# A helical minibinder against a bacterial thioredoxin family protein

A proline at the start of a short helix marked the middle of the site on the target, a bacterial thioredoxin family protein. Its ring formed a nonpolar patch with nearby valine, alanine and tyrosine side chains, bordered by a histidine and a rim of charged residues.

Target sequence: MARLTLGDPAPPFDLPAVDGQTRSLEDYEGLPVAVVFSCCHCPYVVAWEDRLNGAARDYEGRAGLVAVNSNAGYLGDSFEDMRERATEKGFVFPFLSDESQDVARAYGAARTPEVFLFDEDHRLAYHGAPDSDYADEEGAEPWLRQALDSVLAGEAPPLAETPPVGCSIKWDA

Starting binder: QYILSPEAAEELSRIKAEMDAKGREKGDDEPYEIAFKIYMKQVEKRVARGEDPDDALRAEIAYMRILVAQ

In silico complex, binder last:
């Protein structure tokens, strides 16, 4: 299985979002973008969801954040479930359905949430968890935000890789 | 700090028992214990924002039921 390494180009995506638009990597031309593998009901996603939404809001116009659900064939992760979750939680980021799981495979994603942040040239700059502690927001090291700030300053993140913590992506055979 | 109705408290006890049973079925309790703590933290956050405790709990129970059904 191919795994992205720092400096690799972002694998493309062209996926339906729950807001009725198709979103692609090209929509973020010239902007850093965090591609976050997610789902509707994974407890780790639930724990980090408000923080991811806050980051999407705080960096609006300077960097993108898109969530990709590769569990769409499983109970609780249908496209309608995704729409309902986005509405309930007020997601300000696009929530994309990767029904074929081709995008997850191309990224080598394995967990939800799993973060892939690309710089303005769409080269991988950060891979890992949203922050150091799903259970303690106030005490957590804000890894994704630190990486976003570094990339926006034209610098390498001080911590470019961290271990993802999350549920396994539910692969079909 | 919040107080649940007797009906909501019974629903909570029931879903906790179902999650514990699912952990035994799968041979690993830890994912379900972690999940329960996360969802109960969401109940606390909802109540702190002004939601009615019973409504906050039932919203999170709905997600726990999806987890158990998987």
């Amino acid at each position: 299985m191919a795994r992205l390494t720092l400096g690799d180009p972002a694998p493309p995506f062209d996926l339906p979002a729950v807001d009725g638009q198709t979103r692609s990597l090209e929509d973020y031309e010239g902007l850093p973008v965090a591609v976050v593998f997610s789902c509707c009901h994974c407890p780790y996603v639930v724990a980090w969801e408000d923080r991811l939404n806050g980051a999407a809001r705080d960096y609006e116009g300077r960097a993108g954040l898109v969530a990709v659900n590769s569990n769409a064939g499983y109970l609780g992760d249908s496209f309608e479930d995704m729409r309902e979750r986005a509405t309930e939680k007020g997601f300000v980021f696009p929530f994309l359905s990767d029904e074929s799981q081709d995008v997850a495979r191309a990224y080598g994603a394995a967990r939800t949430p799993e973060v892939f942040l690309f710089d303005e040239d769409h080269r991988l700059a950060y891979h890992g968890a949203p922050d150091s502690d799903y259970a303690d927001e106030e005490g957590a090291e804000p890894w994704l935000r630190q990486a976003l700030d570094s990339v926006l300053a034209g610098e390498a993140p001080p911590l470019a890789e961290t271990p993802p913590v999350g549920c396994s992506i539910k692969w079909d055979a | 700090q919040y107080i649940l109705s007797p009906e909501a408290a019974e629903e909570l006890s029931r879903i906790k028992a179902e999650m514990d049973a699912k952990g035994r079925e799968k041979g690993d309790d830890e994912p379900y214990e972690i999940a329960f703590k996360i969802y109960m933290k969401q109940v606390e956050k909802r109540v702190a924002r002004g939601e009615d405790p019973d409504d906050a709990l039932r919203a999170e129970i709905a997600y726990m039921r999806i987890l158990v059904a998987q």

All structures and binding effects came from computation, and none was measured. Each mutant was made from the best design so far, called the parent, and compared with it.

## Helix 2 and the proline patch

The first mutant carried I38->Y. When the binder was edited this way, it was predicted to bind far less strongly. In the parent, I38 on helix 2 lay against target P43, V46, A47 and Y134. The mutant could not be placed reliably on the target, so the cause could only be inferred: a long aromatic side chain was probably too large for the space.

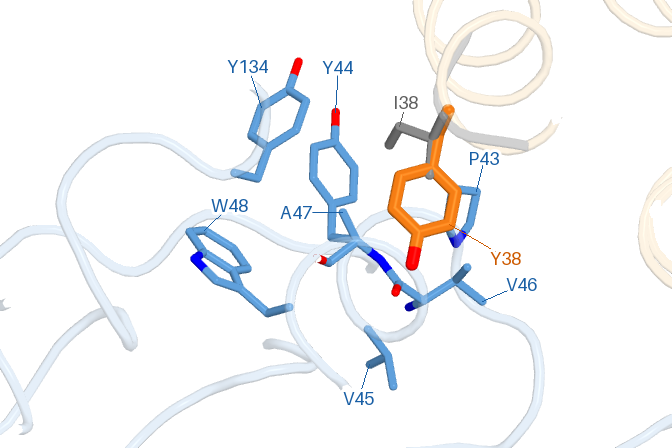
I38->Y laid onto the parent's pose near target P43, V46, A47 and Y134, with the old side chain gray, the new one orange and target residues blue. Throughout, dashed lines are the polar contacts of just the one model drawn; only those that persist from model to model count as bonds in the text.

Predicted binding, given A35->D/I38->N/I66->Y, dropped steeply. Binder A35 and I38 had both rested on target P43, while I66 on helix 3 had touched target H41. No dependable complex emerged. Polar groups shed water at a cost that a proline ring cannot repay, which may have mattered here, as may the added bulk at 66.

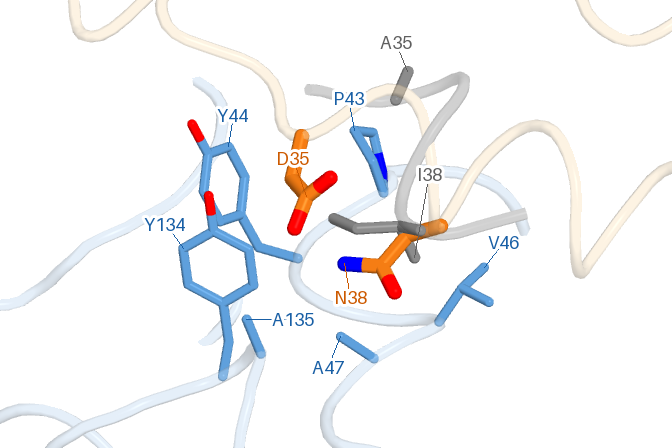
I38->N and A35->D beside target P43, Y44, V46, A47 and Y134.

With A35->V/I38->D/Y39->E applied, binding was expected to be greatly reduced. Binder Y39 had hydrogen-bonded to the backbone of target H41 and leaned on P43 and V46. The mutant's position was uncertain, but carboxylates at 38 and 39 would plausibly have been poor partners for this nonpolar surface.

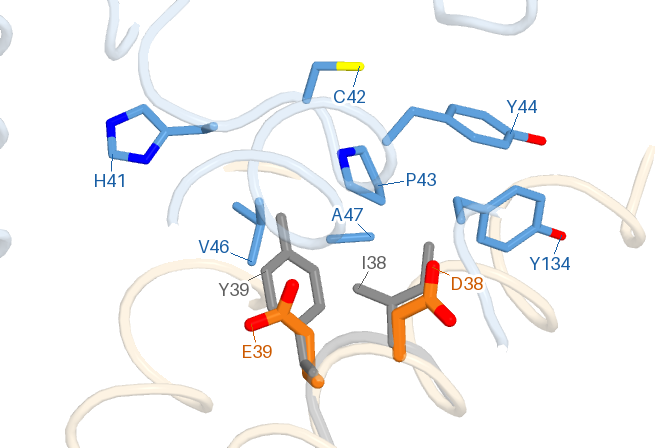
I38->D and Y39->E on the parent's pose, with target H41, P43, V46 and Y134.

Edited by I34->E/I38->V/L67->N, the binder was predicted to hold the target much more weakly. Binder I34 had contacted target Y44 and Y134, whereas L67 had no consistent partner. No trustworthy arrangement was found. All three replacements reduced hydrophobic surface, a possible explanation, though none could be singled out.

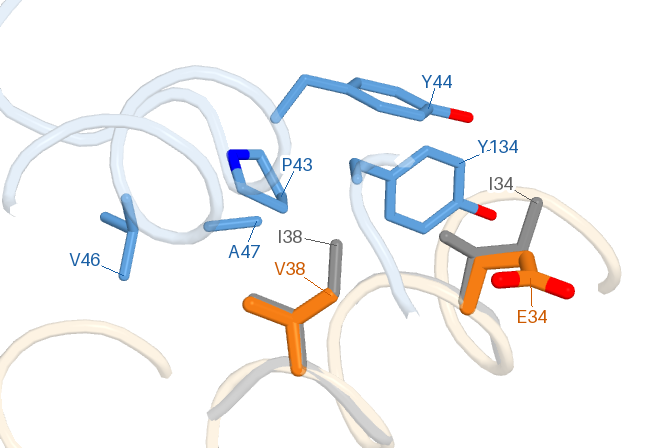
I38->V and I34->E on the parent's pose, with target P43, Y44, V46 and Y134.

## Helix 3 and the histidine side

Computed binding, given L67->R, stayed about level, and the replacement was not kept. The leucine had made no lasting contact, while the arginine reached target P43. Its aliphatic stem may have touched the ring with the charge left in solvent, but the added contact brought no evident benefit.

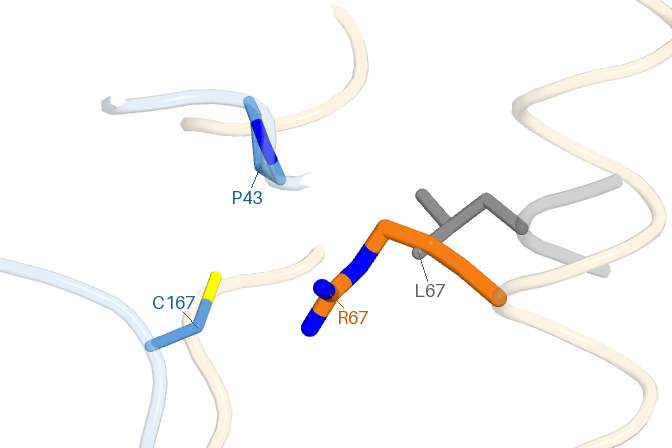
L67->R with target P43 and C167.

With Q42->L/Y63->F/Q70->V applied, modelled binding was sharply reduced. Binder Q42 had touched target V46, Y63 had hydrogen-bonded to target R85 and E88, and the terminal Q70 had bonded to the backbone of target L75. The mutant had no well-defined placement. None of its new side chains could form hydrogen bonds, so removing these polar groups together may have been the cost.

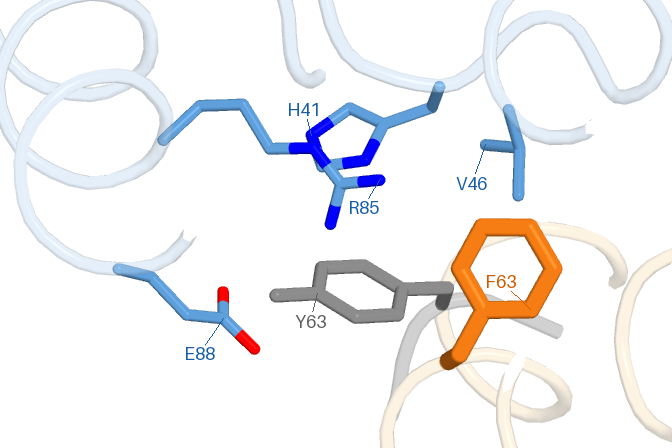
Y63->F on the parent's pose, with target H41, V46, R85 and E88.

## The middle of helix 2 and the charged rim

When edited by I38->F, the binder was predicted to bind far less strongly. The isoleucine's fit among target P43, V46, A47 and Y134 gave way to an unresolved interface. Since phenylalanine fared like tyrosine, the ring's size or shape seemed a likelier problem than the hydroxyl.

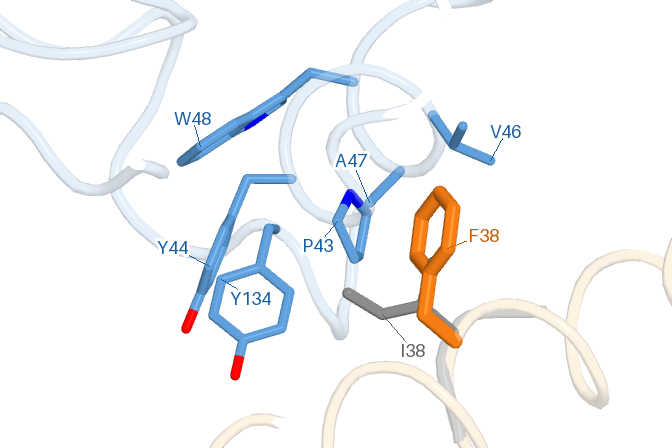
I38->F on the parent's pose, with target P43, V46, A47 and Y134.

Predicted binding, given A35->G/Y39->F/R46->M, fell a long way. The replacements removed the methyl group that met target P43, the hydroxyl available to the target H41 backbone, and the charge that paired with target E88. Glycine also tends to loosen helices. Without a credible bound structure, any of these effects remained possible.

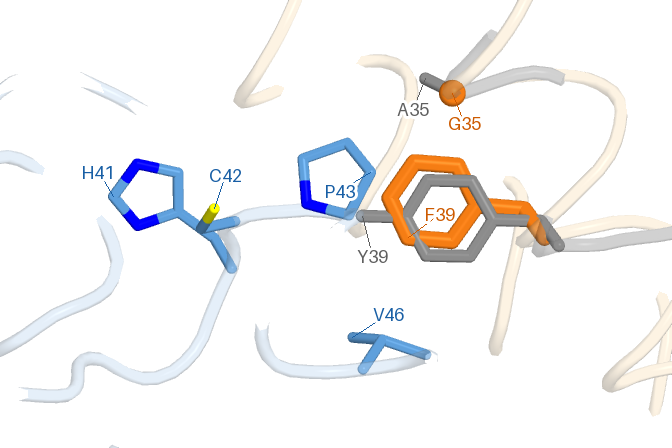
Y39->F and A35->G with target H41, C42, P43 and V46.

With I34->S/Y39->I/I66->T applied, binding was computed to be much weaker. The parent's side chains had covered target Y44 and Y134 from position 34, H41, P43 and V46 from 39, and H41 from 66. The mutant could not be positioned with confidence, and its smaller side chains probably left too much of that surface uncovered.

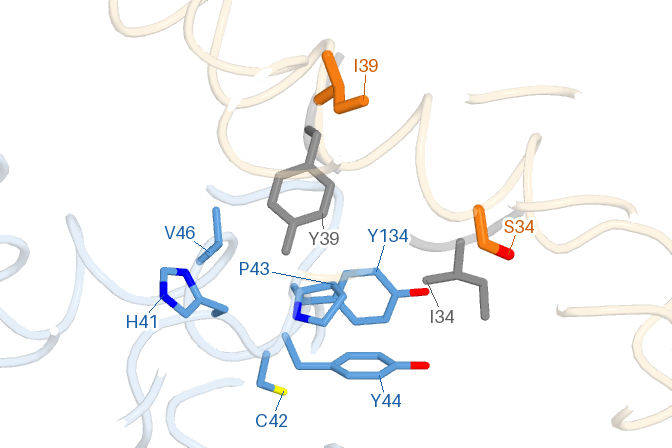
Y39->I and I34->S on the parent's pose, with target H41, P43, Y44 and Y134.

Edited by I38->V/Q42->E/Y63->Q, the binder was predicted to bind more strongly, and this mutant became the parent. Binder V38 retained the isoleucine's partners. E42 still touched target V46 and added a salt bridge to K89, although it also sat near the like charge of target D50. Q63 gave up the tyrosine's bonds to target R85 and E88 and hydrogen-bonded to H41 instead, while binder Y39 lost touch with target P43.

The new polar pairings may have outweighed these losses, but no replacement was tested alone. The result also showed that valine at 38, earlier part of a much poorer combination, was acceptable in other company.

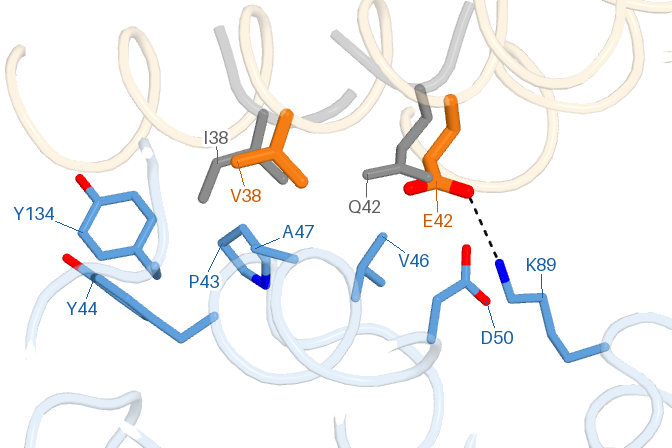
I38->V and Q42->E with target P43, V46, A47, D50, K89 and Y134.

Modelled binding, given V38->W, dropped heavily. Of the valine's partners, the tryptophan kept only target A47, and the binder shifted. Binder P31 came against target Y44 and Y134, but Y39 lost its bond to the target H41 backbone and E42 left target V46. As with the other aromatics at 38, the ring apparently could not fit without disturbing the interface.

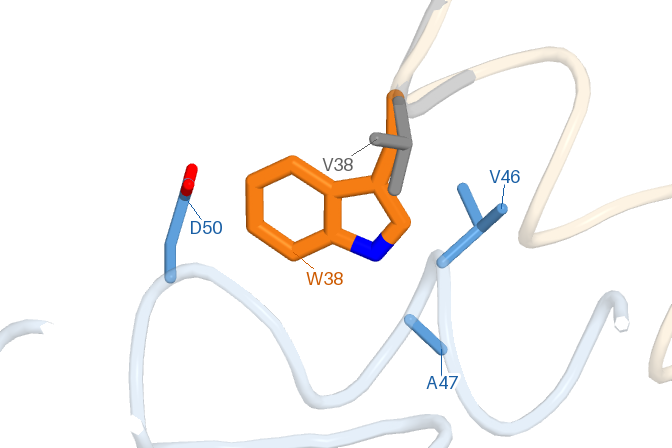
V38->W with the parent laid onto the new pose, beside target V46, A47 and D50.

With P6->K/E7->S/Y39->F applied, predicted binding was reduced. Positions 6 and 7 on helix 1 had no regular target contact before or after. Binder F39 stayed against target V46 but lacked the hydrogen bond to the H41 backbone, and binder E60 came near the like charge of target E88. Either change could have contributed, as could an indirect effect from helix 1.

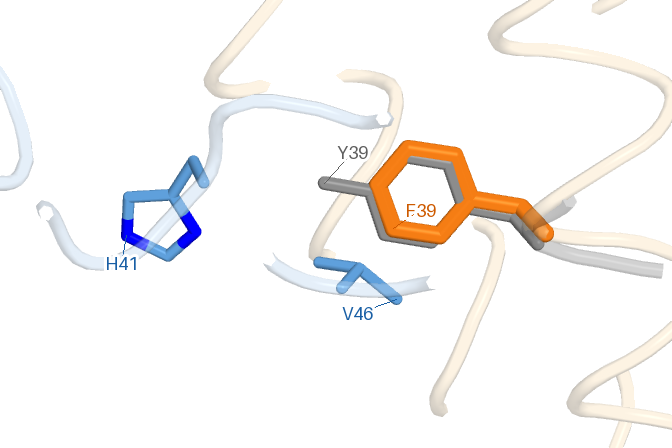
Y39->F with target H41 and V46.

When edited by V38->I/R46->K/A69->Y, the binder was expected to bind less strongly. Isoleucine met the same target residues as valine, binder Y39 regained target P43, and position 69 only grazed target L75 in either form. The clearest loss was the salt bridge from binder R46 to target E88. Lysine kept the charge but found no stable partner, perhaps because it lacks arginine's reach and broad guanidinium group.

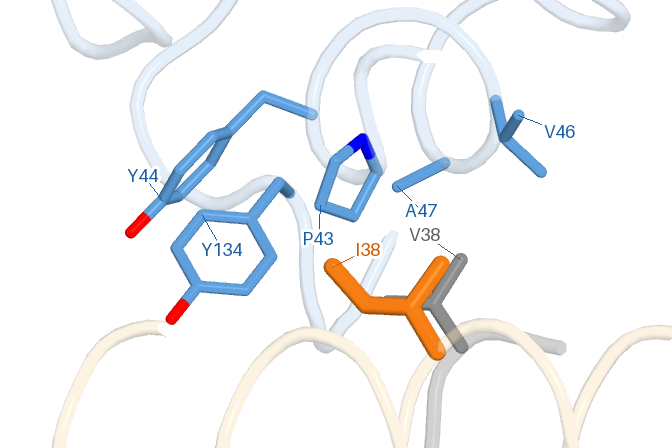
V38->I with target P43, Y44, V46, A47 and Y134.

Computed binding, given A35->N/E42->M/R46->E, dropped severely. The parent had paired E42 with target K89 and R46 with target E88, and no reliable complex was obtained for the mutant. Methionine could not make the first salt bridge, glutamate would probably repel E88, and asparagine would bring a larger, polar group to target P43.

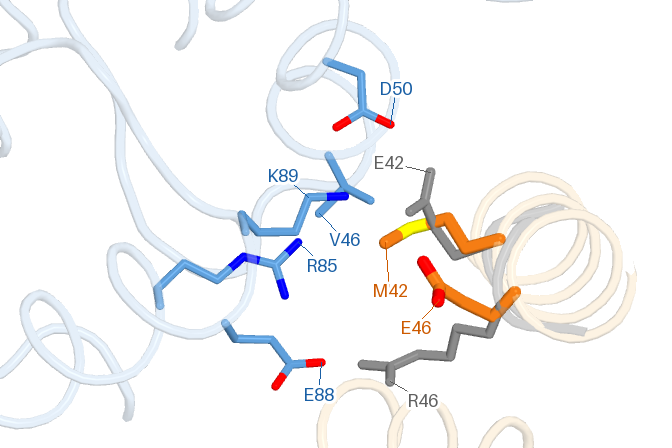
E42->M and R46->E on the parent's pose, with target V46, D50, R85, E88 and K89.

## Helix 1 and the margins of the interface

With D20->L applied, predicted binding was greatly enhanced, and the mutant became the parent. Neither residue at this helix 1 position made sustained contact with the target. Elsewhere, binder E30 gained a hydrogen bond and close contact with target Y134, and binder P31 met target P43. Binder V38 drew away from target A47 and Y134, and Y39 lost its bond to the target H41 backbone, which was therefore dispensable in this setting.

These contacts did not readily explain so large a gain. Leucine favors helices more than aspartate does, and it may have steadied the binder's fold or adjusted how helix 2 was presented.

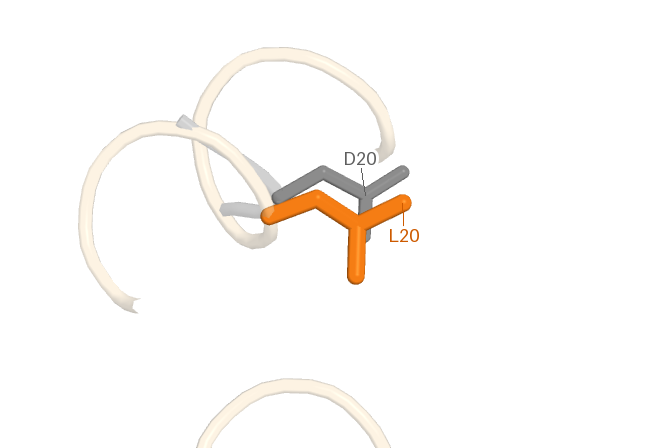
D20->L with the parent laid onto the new pose and no target residue near enough to be drawn.

Edited by Y32->F/E42->Y/I66->H, the binder was predicted to bind about as strongly, and the parent was retained. Position 32 touched target P43 with either ring. Y42 still lay against target K89, exchanging the salt bridge for a hydrogen bond to target E49 and removing a negative charge near D50 and E88. H66 kept target H41 but lost L75.

The surrounding contacts also rearranged. Binder Y39 bonded to target R85, E60 paired with target K89, and E51 no longer sat near target E88. Against that, binder R49 lost its salt bridge to E88, while R46 ceased to rest against E88 and approached the like charge of K89. The gains and losses seemed to cancel.

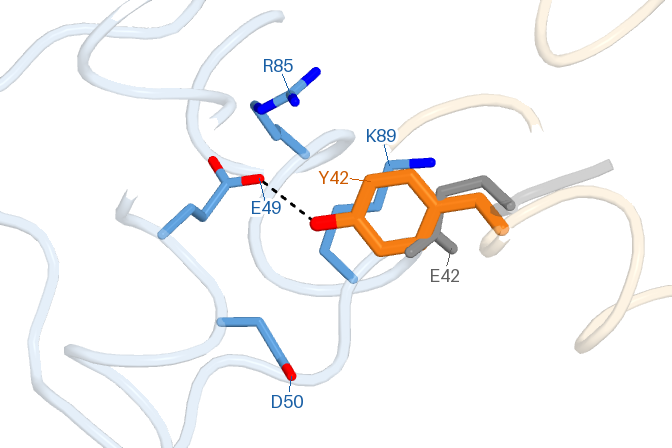
E42->Y with target E49, D50, R85 and K89.

## The whole interface

The best design carried D20->L/I38->V/Q42->E/Y63->Q. It was predicted to bind far more strongly than the starting binder, with a confidently modelled interface.

Final binder: QYILSPEAAEELSRIKAEMLAKGREKGDDEPYEIAFKVYMKEVEKRVARGEDPDDALRAEIAQMRILVAQ

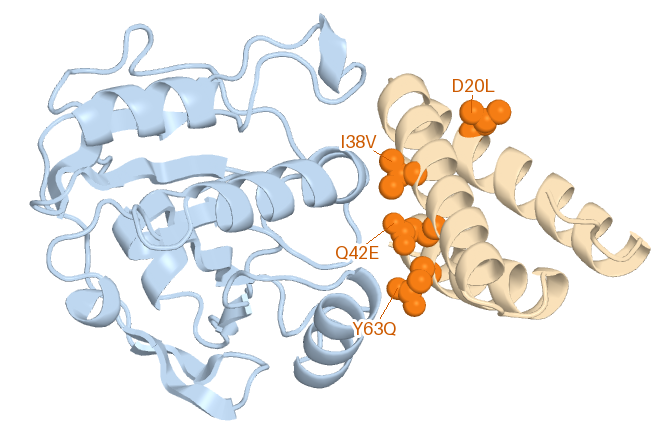
The final complex, with the target pale blue, the binder pale orange and side chains that differ from the start as orange spheres.

The predictions favored a compact nonpolar face on helix 2. Binder P31, Y32 and A35 covered target P43, P31 and I34 met target Y134, and A35, V38 and Y39 surrounded target V46. Position 38 suited valine or isoleucine. On helix 3, hydrophobic I66 and L67 lay against target H41.

Around that core, they favored complementary polar groups: binder E42 with target K89, K45 with target D50, and R46 and R49 with target E88. Hydrogen bonds ran from binder E30 to target Y134, Q63 to target H41, and Q70 to the target loop at Y74 and L75. Away from the interface, leucine at binder position 20 was the only replacement to improve predicted binding when tested alone.

The clearest thing to avoid was an aromatic ring at binder position 38. The predictions also disfavored polar or acidic side chains at 34, 35 and 38, and the loss of Y39 or R46, although that evidence came only from combined replacements.